Mutational analysis of a minibinder against phosphoribosylglycinamide formyltransferase

A loop arginine, close to several residues of the binder, is the most distinctive feature of this site on phosphoribosylglycinamide formyltransferase, an enzyme of purine synthesis. All structures and binding effects described here are computed, and none has been measured.

Target sequence: MSERCRVAVLVSGAGTNLESLLRACKSGSLPADVVLVVSNRRDAVALDIARRWEVRAVAMPLPNFGGDLQARDRAMRDCFRQAGAGLVVCAGYNRILSDEFLDAFPDAVLNVHPSLLPAFAGGMDAVERALALGVKVTGCTVQFLQPGEIDGGPIVLQAAVPVLPGDDADTLRMRIHEQEWQLLPRAVELWCAGRLQRDGRRVSILEAVPLTLGA

Starting binder: GIEEIKEELKFLKKMRDKVEREAQKGNVSPGEKKKLKKIHLALLRAINLLEEELDVEKWEEKEEKEES

A model of the two together, with the target as the first chain:
């Protein structure tokens, strides 16, 4: 309980979920440290956010690995292990992680996705797809990533978000983001506290254990 | 090039959406659902690969313009 949870974050873009995690850690409401941020894109704004928060930020674009996806994933794994990360968080990371990578972090890779999974799984267009199909309720999901699945892993937390008259992709995405900013830090907190128990596809939230043991 | 990759992505995303709709139909047998899931995963992997190729091509064009 006294050790701080060490978290690595994977990002591809703006990094608003990364920033919500950093704020929660700084305020003390989330007893965790983001120790490393990695992006597949040299120009990800999230890398600049990480640097402003004085967190190590590394770009690993695919050309640096000669187009070898596995080699990049192995480099990420090794870098995360060297940083002592116990948890990996995909927060707007737009690439599929290899089964080998996921096997290295069993029950220790979380992803946030802007839909109520299993709806609109895959790709970075879930908000646009929800609008195009005319759904009235969408949301966001935090899931464990598992080998052999793409957005099909066990669900940790979900939040429903209404689709309002006059929404476009930007307004709906922002409403979803507001929920993601609460949901993802909560999922990380639960993981760090040892309160997530996975049994197959089901994840249970365990009650907190009192510090005083009654033996 | 970039336009060819974009056209391929449009096609693959259309097929992904079609496979998803087929999987949601009420009369799909468990065996058909399993087959559709395999096809869906293959489409998602192909889309993901092409999206990264598109990102790389866009970045390379940007750097060539800045160097010239």
């Amino acid at each position: 309980m006294s050790e701080r949870c060490r978290v690595a974050v994977l990002v591809s873009g703006a990094g608003t979920n990364l920033e919500s995690l950093l704020r929660a850690c700084k305020s003390g409401s989330l007893p965790a440290d983001v120790v490393l941020v990695v992006s597949n894109r040299r120009d990800a704004v999230a890398l600049d956010i990480a640097r402003r928060w004085e967190v190590r930020a590394v770009a690993m674009p695919l050309p640096n690995f000669g187009g070898d996806l596995q080699a990049r994933d192995r480099a990420m794994r090794d870098c995360f292990r060297q940083a002592g990360a116990g948890l990996v968080v995909c927060a707007g990371y737009n690439r599929i992680l290899s089964d080998e990578f996921l096997d290295a972090f069993p029950d220790a890779v979380l992803n946030v996705h802007p839909s109520l999974l299993p709806a609109f799984a895959g790709g970075m267009d879930a908000v646009e797809r929800a609008l195009a199909l005319g759904v009235k309720v969408t949301g966001c999901t935090v899931q464990f990533l598992q080998p052999g699945e793409i957005d099909g892993g066990p669900i940790v937390l979900q939040a429903a978000v209404p689709v309002l008259p006059g929404d476009d992709a930007d307004t709906l995405r922002m409403r979803i983001h507001e929920q993601e900013w609460q949901l993802l830090p909560r999922a990380v907190e639960l993981w760090c506290a040892g309160r997530l128990q996975r049994d197959g596809r089901r994840v249970s939230i365990l009650e907190a254990v009192p510090l005083t043991l009654g033996a | 090039g970039i336009e060819e990759i974009k056209e391929e992505l449009k096609f693959l995303k259309k097929m992904r959406d079609k496979v998803e709709r087929e999987a949601q139909k009420g009369n799909v047998s468990p065996g058909e659902k399993k087959k559709l899931k395999k096809i869906h995963l293959a489409l998602l992997r192909a889309i993901n690969l092409l999206e990264e190729e598109l990102d790389v091509e866009k970045w390379e064009e940007k750097e060539e313009k800045e160097e010239s």

The binder has 68 residues. Its second helix runs past that arginine, the target's Arg95, while its first faces the target's Asp125 and Arg129. Mutations are always in the binder, and each mutant is compared with the parent sequence, the best design up to that point.

The first mutant changes lysine 6 to glutamate and methionine 15 to glutamate, at first-helix positions with no stable target contact. Predicted affinity is essentially unchanged. Neither glutamate engages the target, which probably explains the indifference, and the parent sequence stays.

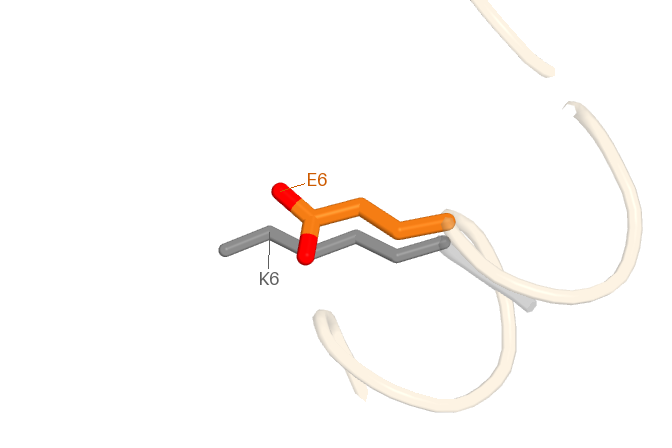
Lysine 6 to glutamate, with the old side chain gray and the new one orange; target residues, blue in other close-ups, are too distant to draw. Only one of the repeated predictions is pictured each time, with dashes for its possible hydrogen bonds; the text counts only contacts that most of the models share.

Leucine 41 to isoleucine is paired with asparagine 48 to serine in the second helix. Leu41 rests against the target's Ile150, and Asn48 hydrogen bonds to the target backbone from Asn94 to Ile96. Predicted binding holds about level, so neither mutation is kept. Ile41 preserves the hydrophobic contact, while Ser48 only touches Ile96, suggesting that the asparagine's hydrogen bonds are dispensable here.

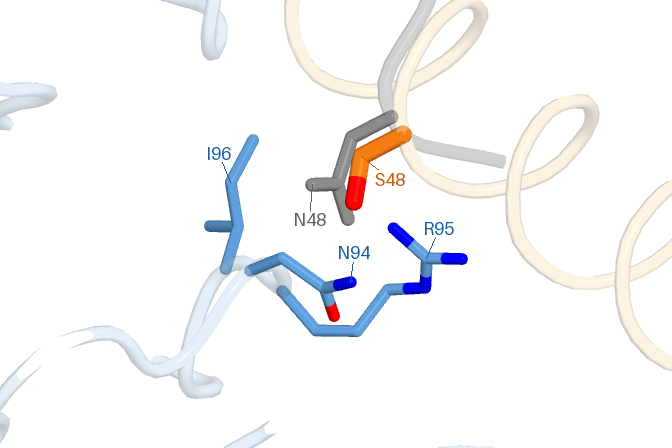
Asparagine 48 to serine, beside target Asn94, Arg95 and Ile96.

Lysine 13 to asparagine comes with leucine 44 to phenylalanine. Lys13 grazes the target's Asp125, and Leu44 sits against its Gly122 and Ile150. The mutant is predicted to bind worse and is dropped. It cannot be placed reliably on the target; an aromatic ring may be too bulky at 44, but the two effects are not separated.

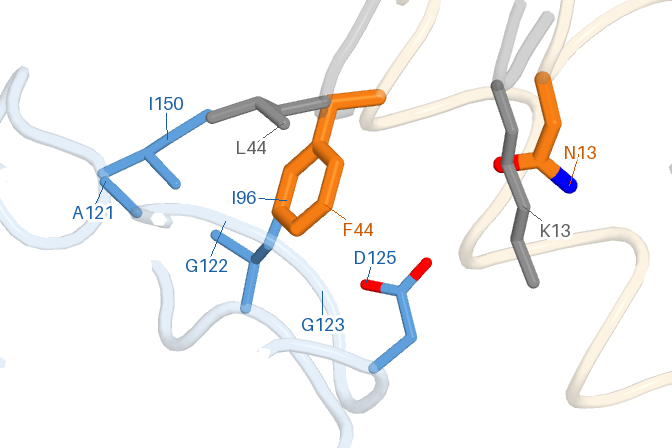
Leucine 44 to phenylalanine and lysine 13 to asparagine, with target Gly122, Asp125 and Ile150.

Glutamate 51 to leucine and tryptophan 59 to tyrosine alter a salt bridge to the target's Arg95 and a contact with its Arg42, respectively. Predicted affinity rises, and this mutant becomes the parent sequence. Leu51 hydrogen bonds to Arg95 through its own backbone, while Tyr59 hydrogen bonds to Arg42 and lies against both it and Pro63. The binder's Glu52 and Val56 gain contacts, though Asn48 loses some. A closer fit along this end of the helix is plausible, but neither mutation can be credited alone.

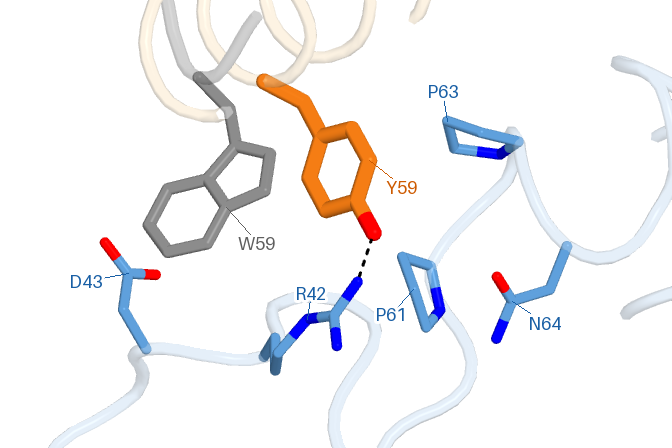
Tryptophan 59 to tyrosine, near target Arg42, Pro61 and Pro63.

Glutamate 20 to lysine is combined with arginine 45 to glycine. Glu20 forms a salt bridge with the target's Arg129, and Arg45 lies against its Ile150. Predicted affinity falls sharply, and the pair is discarded. No reliable binding geometry emerges. Lysine could repel Arg129, while glycine removes a packing side chain and tends to destabilize helices.

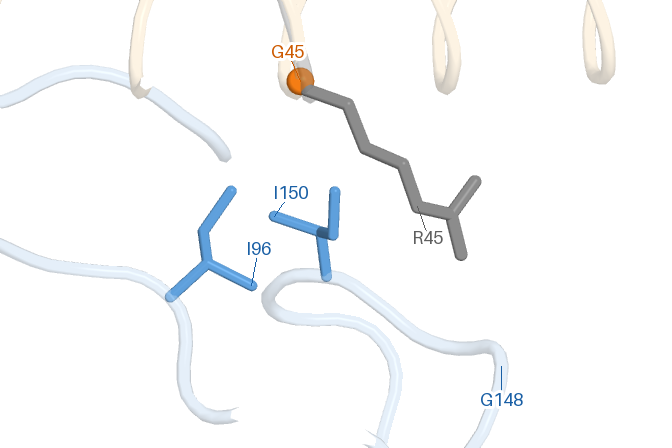
Arginine 45 to glycine, beside target Ile96, Gly148 and Ile150.

Another mutant carries lysine 37 to glutamine and arginine 45 to glutamate. Lys37 pairs with the target's Glu149, next to the Ile150 that Arg45 touches. It is predicted to bind worse and is set aside. Glu45 still reaches Ile150, but Gln37 has no lasting contact. Losing a salt bridge and adding negative charge near Glu149 may both contribute.

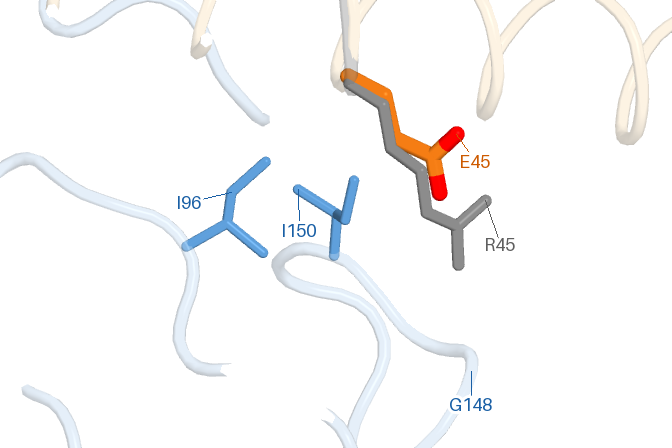
Arginine 45 to glutamate, beside target Ile96, Gly148 and Ile150.

Asparagine 48 to tryptophan and tyrosine 59 to serine replace the residues that hydrogen bond to the target's Ile96 backbone and Arg42. Predicted affinity falls, leaving the parent sequence in place. Trp48 spreads over target Asn94, Arg95, Ile96, Met124 and Ile150, but Ser59 loses touch with the target. The added surface apparently does not make up for the lost hydrogen bonds and tyrosine ring.

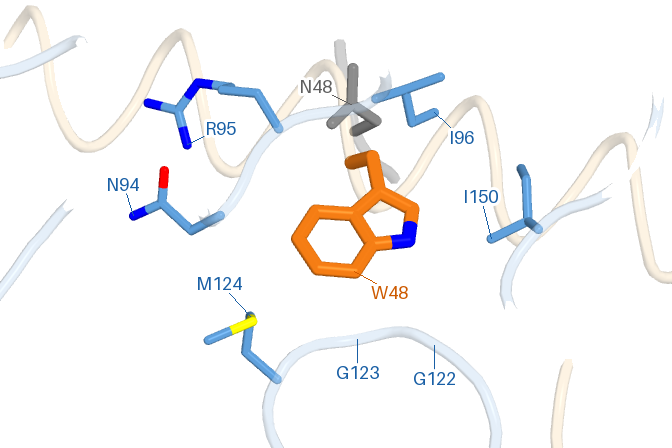
Asparagine 48 to tryptophan, among target Asn94, Arg95, Ile96, Met124 and Ile150.

Valine 56 to methionine changes a second-helix residue that rests on the target's Leu62 and Pro63. This mutant is predicted to bind better and becomes the parent sequence. Met56 keeps those contacts and extends to the target's Gly67. Its longer, flexible side chain probably covers this nonpolar patch more fully.

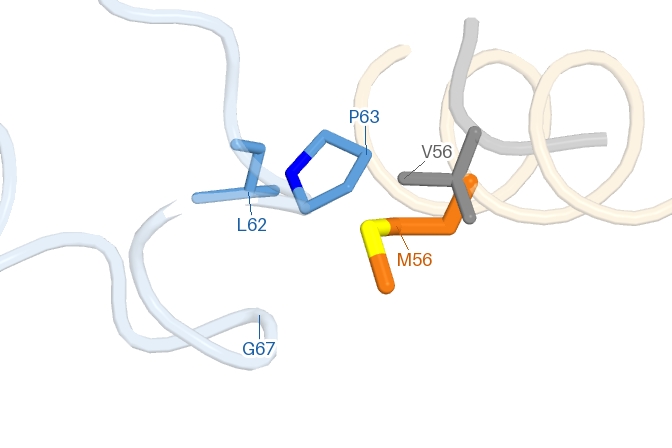
Valine 56 to methionine, with target Leu62, Pro63 and Gly67.

Arginine 16 to tyrosine replaces a first-helix residue that forms a salt bridge with the target's Asp125 and lies against its Arg129, despite their like charges. The predicted loss of affinity is large, and Arg16 is retained. The mutant has no dependable placement on the target. Since tyrosine cannot supply the positive charge, the pairing with Asp125 is likely an important anchor.

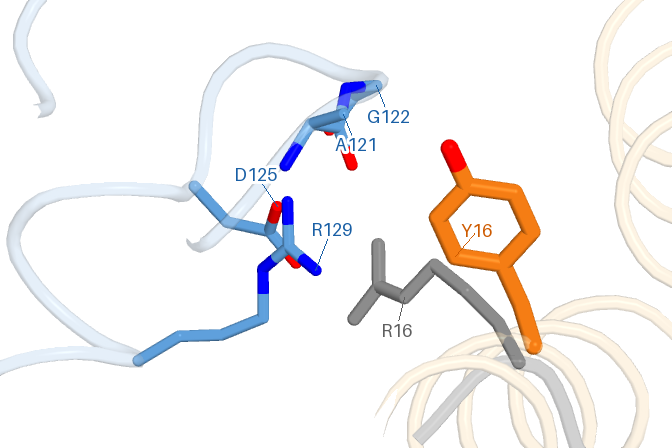
Arginine 16 to tyrosine, overlaid on the parent complex with target Gly122, Asp125 and Arg129.

Aspartate 17 to alanine and glutamate 20 to lysine change the acidic residues paired with the target's Arg129. The mutant is predicted to bind far worse and is rejected. The binder adopts a different position, with neither new residue in stable contact. Exchanging negative charge for positive opposite an arginine is the likely cause, although the individual contributions are unresolved.

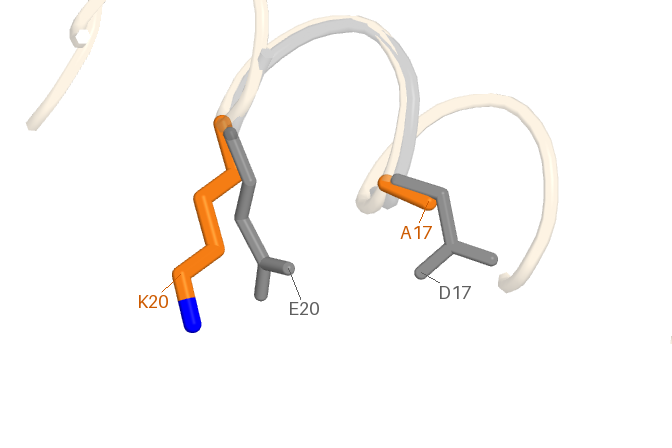
Glutamate 20 to lysine and aspartate 17 to alanine, with the old binder overlaid on the new pose and no target residue near enough to draw.

Aspartate 55 to tyrosine acts on a second-helix residue that now forms a salt bridge with the target's Arg95. Predicted affinity falls, so the aspartate stays. Tyr55 lies against target Arg41, Pro61 and Pro63 instead. The charge pair seems to be worth more than this new packing.

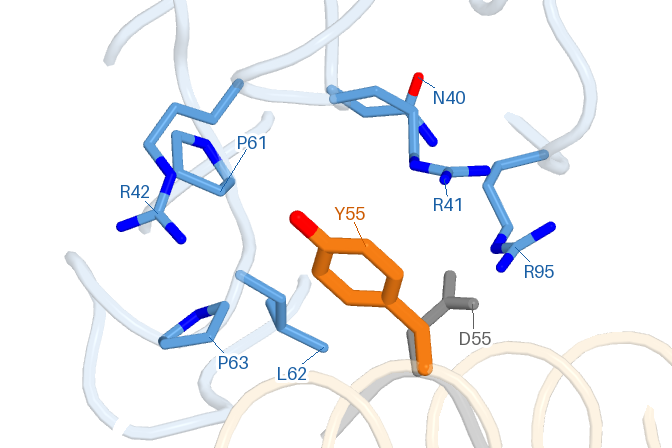
Aspartate 55 to tyrosine, with target Arg41, Pro61, Pro63 and Arg95.

Asparagine 48 to serine returns, with leucine 49 to tyrosine. Asn48 bonds to the target's Ile96 backbone, and Leu49 only brushes its Leu69. The combination is predicted to bind worse and is not kept. Tyr49 makes fuller contact with Leu69, while Ser48 lacks the hydrogen bond. Because serine was tolerated earlier, the cost may lie with the tyrosine or with the changed background.

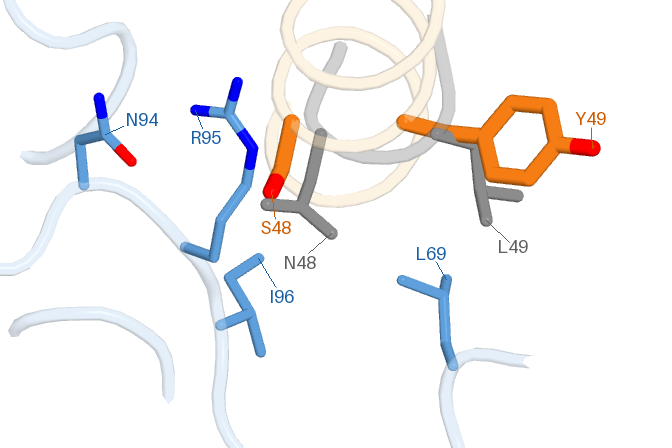
Asparagine 48 to serine and leucine 49 to tyrosine, with target Leu69, Asn94, Arg95 and Ile96.

Arginine 45 to valine accompanies methionine 56 to valine. Arg45 contacts the target's Ile150, and Met56 spans its Leu62, Pro63 and Gly67. Predicted affinity drops, and the parent sequence stands. Val45 scarcely reaches Ile96 and Ile150, and Val56 gives up Gly67. The reversal at 56 could suffice to explain this, so the effect at 45 is uncertain.

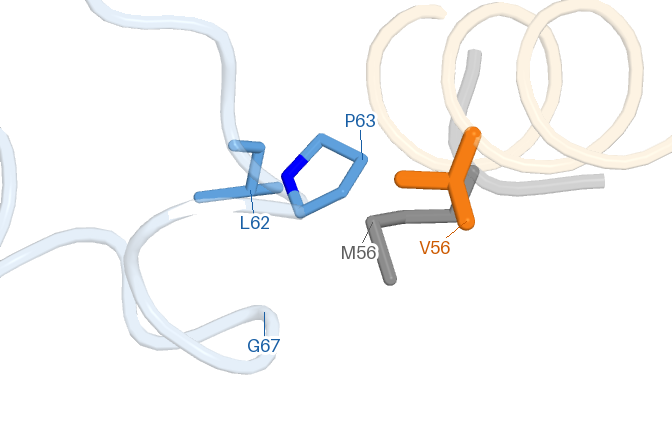
Methionine 56 to valine, with target Leu62, Pro63 and Gly67.

Asparagine 48 to methionine and tyrosine 59 to glutamate replace residues that contact the target's Ile96 and its Arg42 and Pro63, respectively. This mutant is predicted to bind much worse and is discarded. Met48 touches target Asn94, Ile96 and Met124 without the hydrogen bond, Glu59 hardly meets Arg42, and the binder's Met56 loses Pro63 and Gly67. The end of the helix appears to loosen, with an opposite charge no evident substitute for the ring.

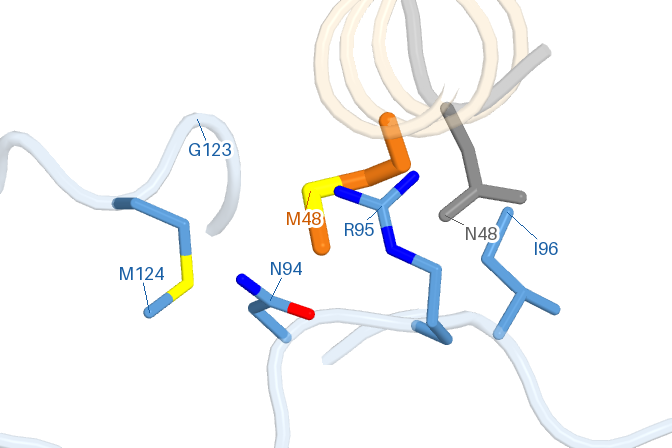
Asparagine 48 to methionine, near target Asn94, Ile96 and Met124.

Asparagine 48 to serine is next paired with leucine 51 to asparagine. Asn48 bonds to the target's Ile96, while Leu51 both packs against Arg95 and bonds to it through the backbone. Predicted affinity falls, and neither mutation is adopted. Asn51 keeps the backbone bond but not the packing, and Ser48 again lacks its hydrogen bond. Leucine may better suit the nonpolar stem of Arg95, though it is not tested alone.

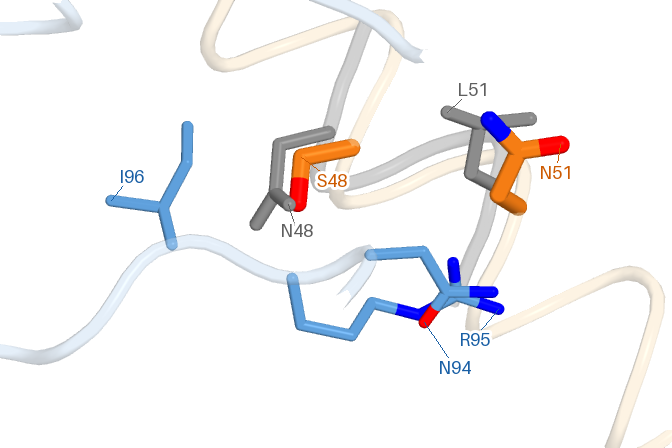
Asparagine 48 to serine and leucine 51 to asparagine, with target Asn94, Arg95 and Ile96.

Leucine 9 to isoleucine is combined with glutamate 20 to glutamine. Leu9 has no stable target contact, whereas Glu20 pairs with the target's Arg129. The mutant is predicted to bind better and becomes the parent sequence. Gln20 hydrogen bonds to Arg129 and to the backbone of target Pro118, and the binder's Arg16 bonds to the Gly122 backbone. An amide can both donate and accept hydrogen bonds, which may explain the gain, although an indirect effect of the noncontacting Ile9 is possible.

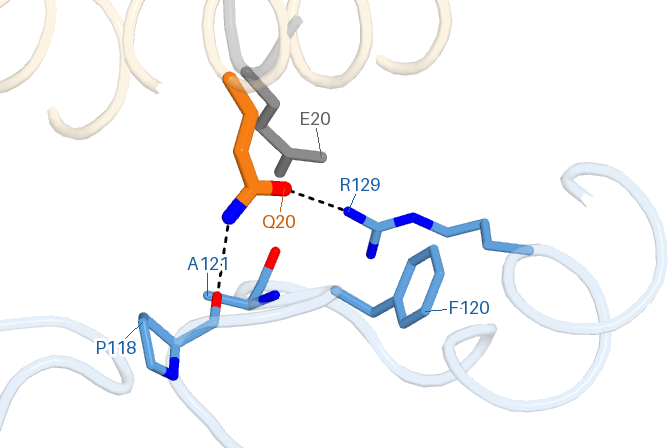
Glutamate 20 to glutamine, with target Pro118, Phe120, Ala121 and Arg129.

This mutant is the best design overall. It carries Ile9, Gln20, Leu51, Met56 and Tyr59, has a confidently modelled interface, and is predicted to bind far better than the starting binder.

Final binder: GIEEIKEEIKFLKKMRDKVQREAQKGNVSPGEKKKLKKIHLALLRAINLLLEELDMEKYEEKEEKEES

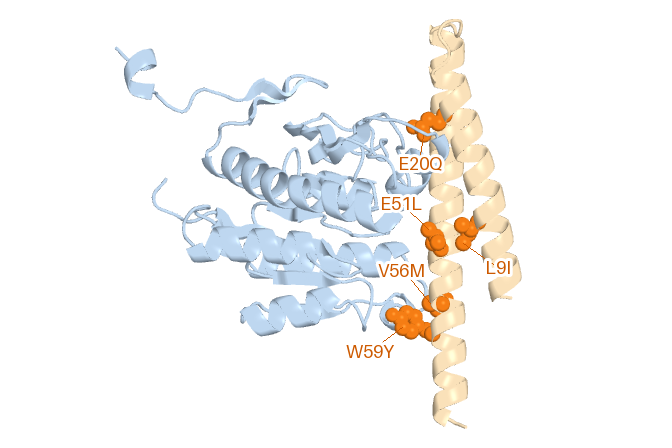
The final complex, with the target pale blue, the binder pale orange and side chains that differ from the start as orange spheres.

On the binder's first helix, the predictions favor arginine at 16 opposite the target's Asp125, with aspartate at 17 and glutamine at 20 facing its Arg129. On the second, they favor lysine at 37 for target Glu149, and aliphatic residues at 41 and 44 with arginine at 45 around target Ile150. The target's Arg95 loop is best met by Asn48, Leu51 and the acidic Glu52 and Asp55. Its surface from Arg42 to Leu62, Pro63 and Gly67 suits methionine at 56 and tyrosine at 59.

The predictions argue against tyrosine at binder positions 16 and 55. Less directly, since these mutations occur only in pairs, they disfavor lysine at 20, bulky hydrophobic residues at 44 and 48, and loss of the ring at 59. Added contact surface tends not to pay when it costs a salt bridge or hydrogen bond.